Target, a winged helix DNA-binding protein from Sphingomonas lacunae: MLARLNIDDGARIASMPDGSRTPASPFIEDHMHAPGRGFRGESDGSAVAPVSAAQVRTHIRHRRMRDDYFGPDIFADPAWDMMLDLYAARLERLRVSVSSLCIAAAVPATTALRWIKTLTESGLFERREDPHDGRRIFVALSDEATQAMHRYFHRIAADV

Starting binder, an 89-residue minibinder: PSAEEERLARLRAIRDYMQDAALSLLFFIEEKGLEGTEEGLREFERLLKKIAEEYIKNNDLTEEDKEFLRAVKKDLVRSFRDEVKRANQ

The site takes in the target's N-terminal residues, the helical stretches V98–I103 and A109–K117, and strand and loop residues from R127 to I137. Nothing here was measured: every structure and effect comes from a prediction model. Each mutant is compared with the parent, the best binder so far. The starting binder has no reliable pose, so its contacts are unknown.

## Positions 8 and 79

Problem: What happens with L8->N in binder helix 1 and S79->L in helix 3?

Solution: The predicted effect is negative. One position gains polarity and the other loses it, but no dependable pose emerges to tell their effects apart.

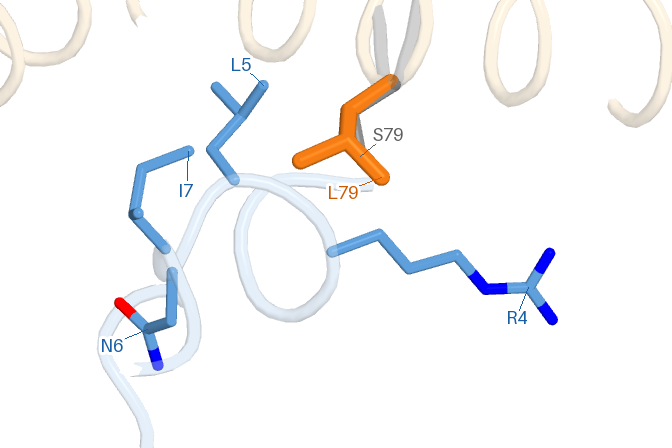
S79->L near target R4, L5, N6 and I7, with the old binder overlaid; the old side chain is gray, the new one orange and the target blue. Dashes in these pictures mark polar contacts in a single prediction; the discussion ignores those that don't recur across predictions.

## Position 79

Problem: How about S79->V alone, trading a hydroxyl for a branched hydrophobe?

Solution: This mutant is expected to be a weaker binder. Valine suits helices poorly, though its placement is too uncertain to confirm a cause.

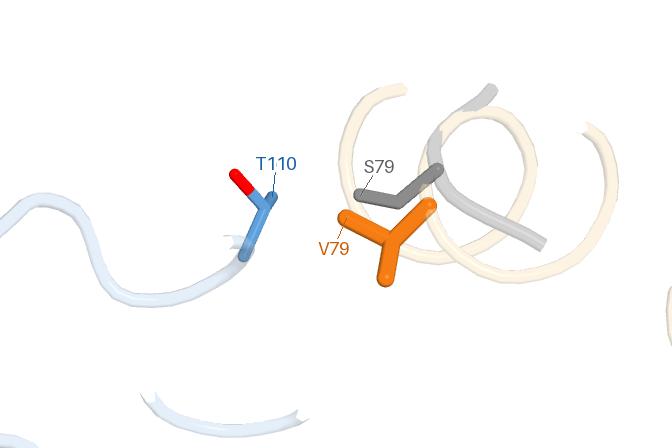
S79->V near target T110.

## Positions 30 and 83

Problem: What if E30->Q in helix 1 and E83->R in helix 3 remove two negative charges and add a positive one?

Solution: The pair is expected to reduce affinity. The site is rich in arginine, so added positive charge may be unwelcome, but the pose remains unresolved.

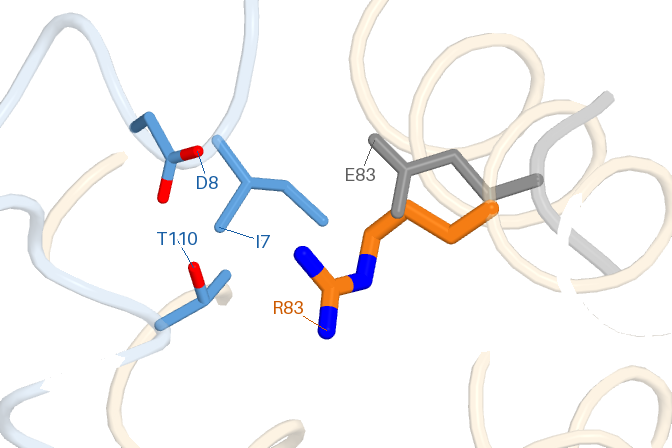
E83->R near target I7, D8 and T110.

## Position 15

Problem: What does R15->Y, an aromatic ring replacing a charge in helix 1, do?

Solution: Its predicted effect is negative, with no trustworthy contacts to explain why.

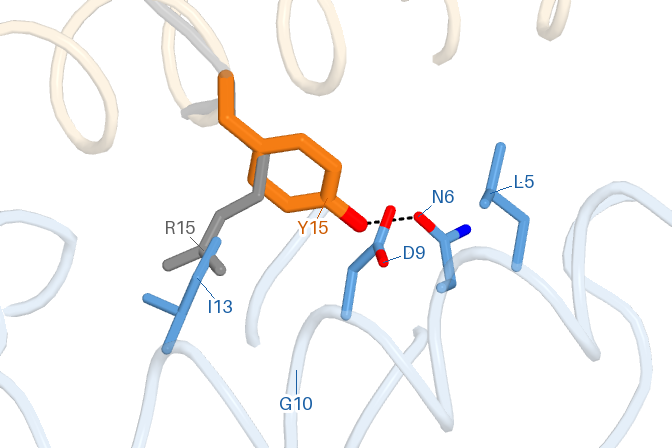
R15->Y near target L5, N6, D9, G10 and I13.

## Position 27

Problem: Does F27->L, a smaller hydrophobe in helix 1, make a difference?

Solution: A weaker binder is expected. The docking stays uncertain, as does the reason.

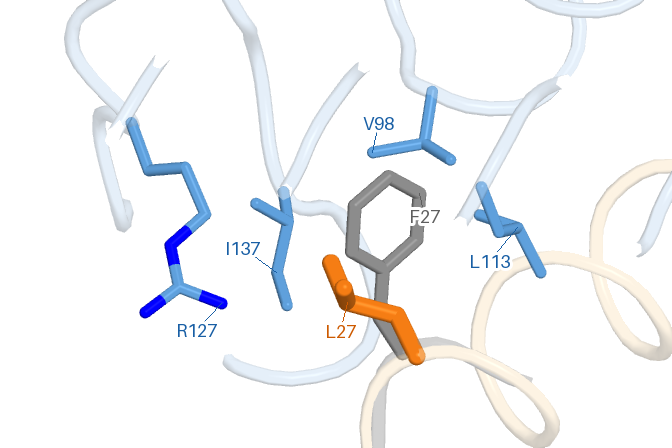
F27->L near target V98, L113, R127 and I137.

## Position 22

Problem: What comes of A22->M, a longer side chain in helix 1?

Solution: It is expected to reduce affinity, for no evident structural reason. The starting binder remains the parent.

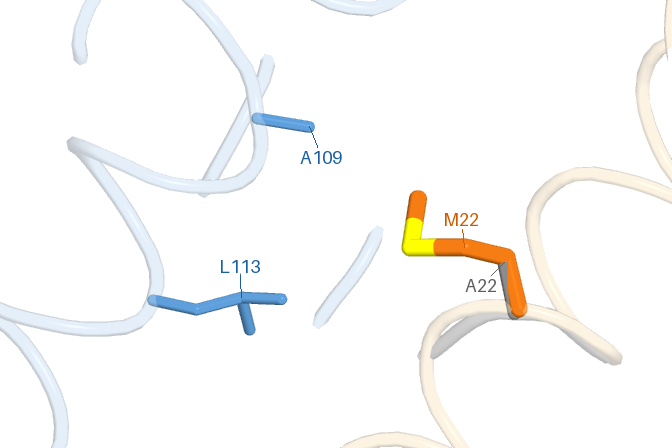
A22->M near target A109 and L113.

## Positions 27 and 75

Problem: What if F27->E adds a charge to helix 1 while D75->M removes one from helix 3?

Solution: The predicted effect is positive, and a defined pose appears. Binder E27 lies against target K117 and forms a salt bridge with R127, while binder M75 rests on target A109. Each plausibly matches its surroundings, acid to base and hydrophobe to hydrophobe, but their contributions can't be separated. This mutant becomes the parent.

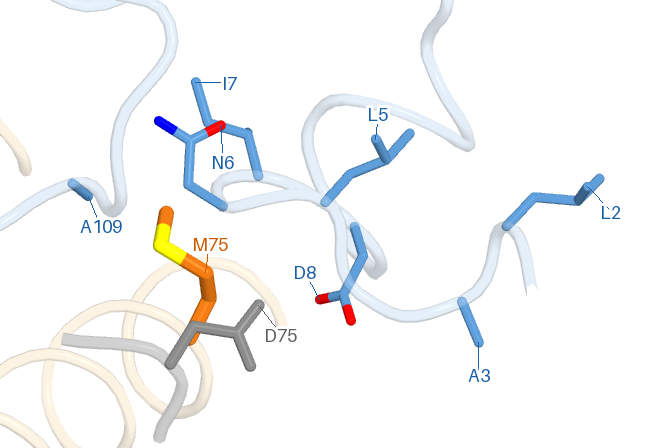
D75->M with target L2, L5 and A109.

## Position 19

Problem: Binder Q19, in helix 1, sits against target S99. What does Q19->E change?

Solution: Predicted affinity is about the same. E19 still touches target S99, although the pose shifts and binder L11 loses target M16. The similar shape may matter more than the charge. The parent stays.

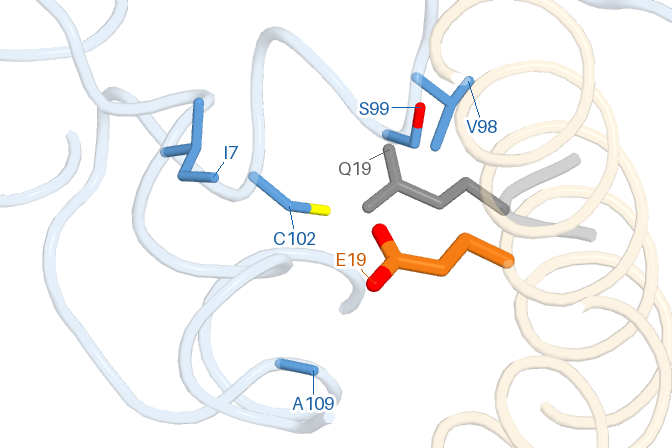
Q19->E with target V98, S99, C102 and A109.

## Position 75

Problem: Binder M75 contacts target A109. How does the shorter, branched M75->V fare?

Solution: It is expected to be a much weaker binder, and the pose is no longer reliable. Valine may lack the reach to bridge helix 3 to the target.

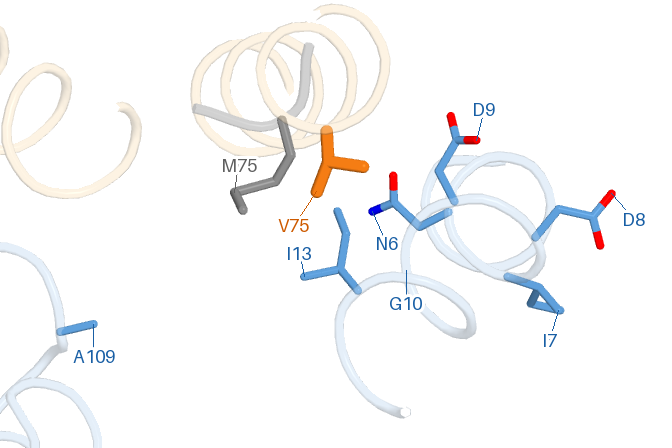
M75->V with target N6, I7, D8 and A109.

## Positions 19 and 26

Problem: In helix 1, Q19 touches target S99 and L26 lies on target L113 and R114. What follows from Q19->N with L26->F?

Solution: The predicted effect is strongly negative, leaving no settled pose. Asparagine may fall short, or phenylalanine may fit leucine's space badly; either could be responsible.

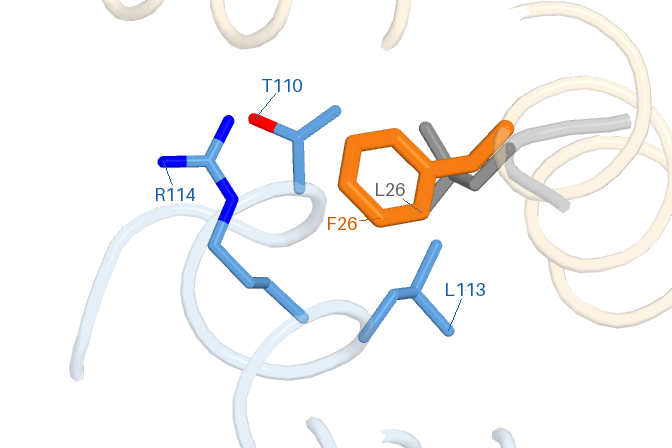
L26->F with target T110, L113 and R114.

## Positions 35 and 83

Problem: Binder E35, in a loop, and E83 both form salt bridges with target R114. E83 also hydrogen-bonds to target T110 and T111, including the latter's backbone. What about E35->L with E83->D?

Solution: Together they are expected to reduce affinity sharply, and the docking becomes uncertain. Leucine cannot form a salt bridge, and aspartate keeps the charge but shortens the reach, so both links to target R114 may suffer.

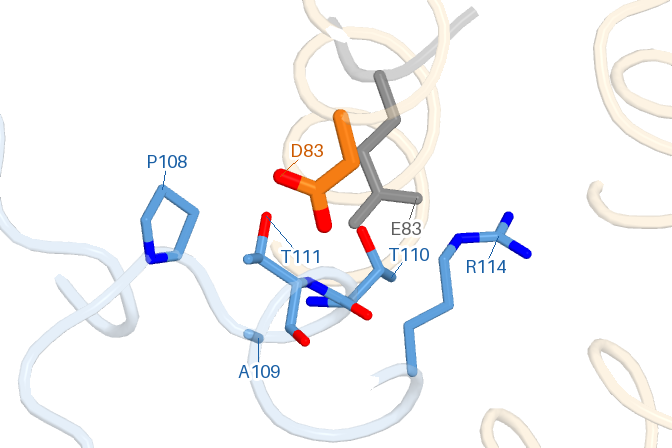
E83->D, overlaid on the parent's pose, with target T110, T111 and R114.

## Positions 23 and 75

Problem: Binder L23, in helix 1, contacts target V98, L113 and R127, while M75 meets target A109. What do L23->Y and M75->I do?

Solution: The predicted effect is roughly neutral. In a shifted pose, Y23 lies on target S99, C102, A109 and L113, and I75 on target L5. Binder R12 and R15 pick up target P17, but binder D16 loses its hydrogen bond to target S99 and approaches the like-charged D18. Gains and losses may cancel, and since isoleucine is tolerated here, branching alone seems not to explain the valine result. The parent is unchanged.

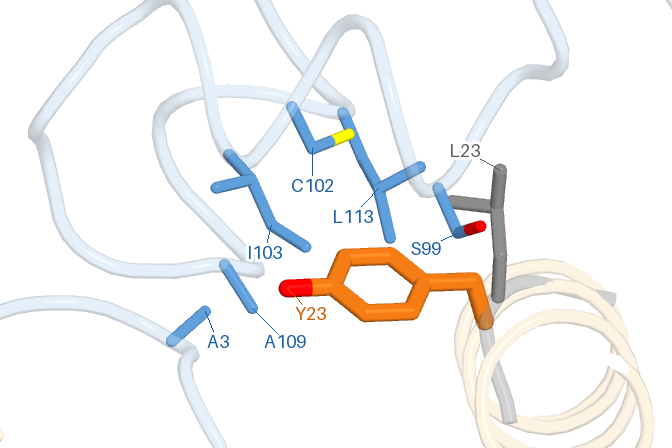
L23->Y with target S99, C102, A109 and L113.

## Positions 26 and 83

Problem: L26 rests on target L113 and R114, and E83 ties together target T110, T111 and R114. What is the effect of L26->I with E83->N?

Solution: A far weaker binder is expected, with no dependable pose. Isoleucine changes the packing shape, while asparagine gives up both length and charge. Neither can be blamed individually.

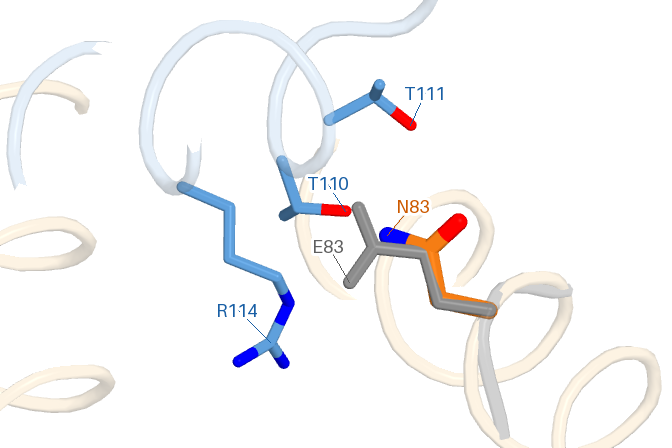
E83->N, overlaid on the parent's pose, with target T110, T111 and R114.

## Position 24

Problem: Binder S24, in helix 1, makes no lasting target contact. What does S24->R do?

Solution: It is expected to enhance affinity greatly. R24 forms a salt bridge with target E129, hydrogen-bonds to the backbone of G134 and R135, and lies along R135 and I137. Binder R12 loses target S20. Arginine's length probably brings it to partners that serine cannot reach. This is the new parent.

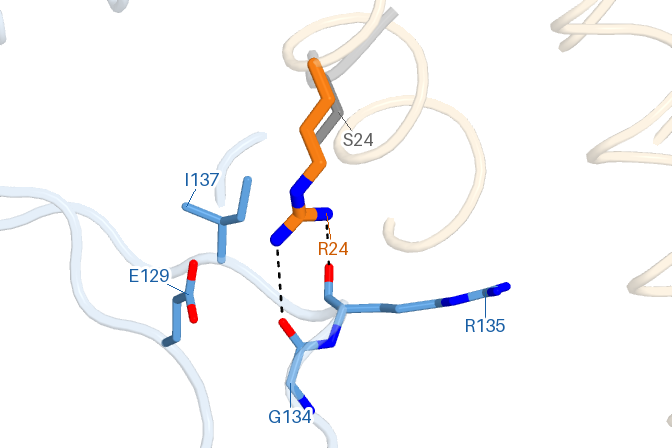
S24->R with target E129, G134, R135 and I137.

## Positions 19 and 32

Problem: Q19 touches target S99, while K32, also in helix 1, has no regular target partner. What happens with Q19->F and K32->L?

Solution: The mutant is expected to be a much stronger binder, and both mutations are kept. F19 nestles among target L2, S99, C102 and A109, while L32 stays off the interface. Binder R15 gains target I103 and a hydrogen bond to the L5 backbone, though binder R24 lets go of target G134. The ring filling a largely nonpolar patch is a plausible explanation, but neither mutation is tested alone.

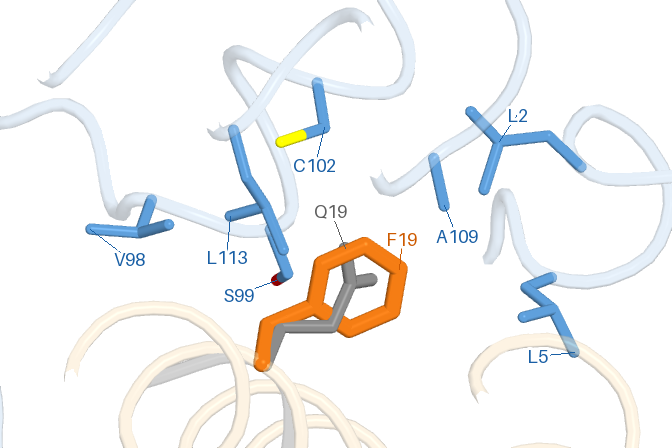
Q19->F with target L2, S99, C102 and A109.

## What the target wants

The best design carries Q19->F, S24->R, F27->E, K32->L and D75->M. It has a confidently modelled interface and is expected to bind far more strongly than the start.

Final binder: PSAEEERLARLRAIRDYMFDAALRLLEFIEELGLEGTEEGLREFERLLKKIAEEYIKNNDLTEEDKEFLRAVKKMLVRSFRDEVKRANQ

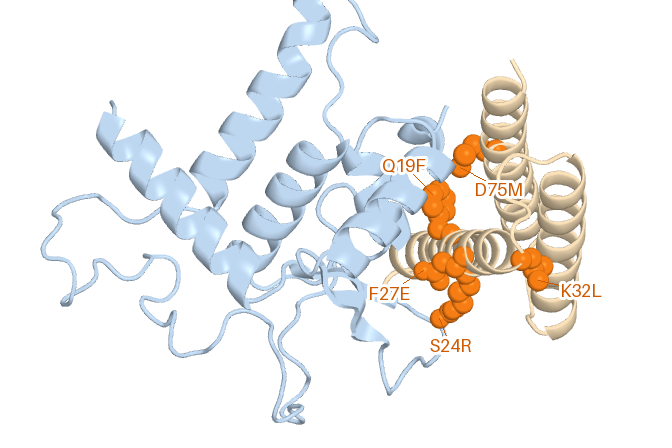
The final complex, with the target pale blue, the binder pale orange and the changed side chains as orange spheres.

The predictions favor a hydrophobic center on binder helices 1 and 3. F19, L23, L26 and M75 cover the target surface around L2, V98, C102, A109 and L113, while binder F68 and V72 meet target L5.

Around that center, they favor matched charges. Binder R24 pairs with target E129, and binder R15 with target D8. Binder acids answer the target's bases: D16 for R136, E27 for R127, E30 for K117, and E35 and E83 for R114. Binder S79 and E83 add hydrogen bonds around target T110.

On their own, valine at 75 or 79, tyrosine at 15, methionine at 22 and leucine at 27 are all disfavored, though all but the first were tried only without a reliable pose. The predictions also caution against replacing L26 or shortening or neutralizing E83, with the caveat that those changes always came paired with another mutation.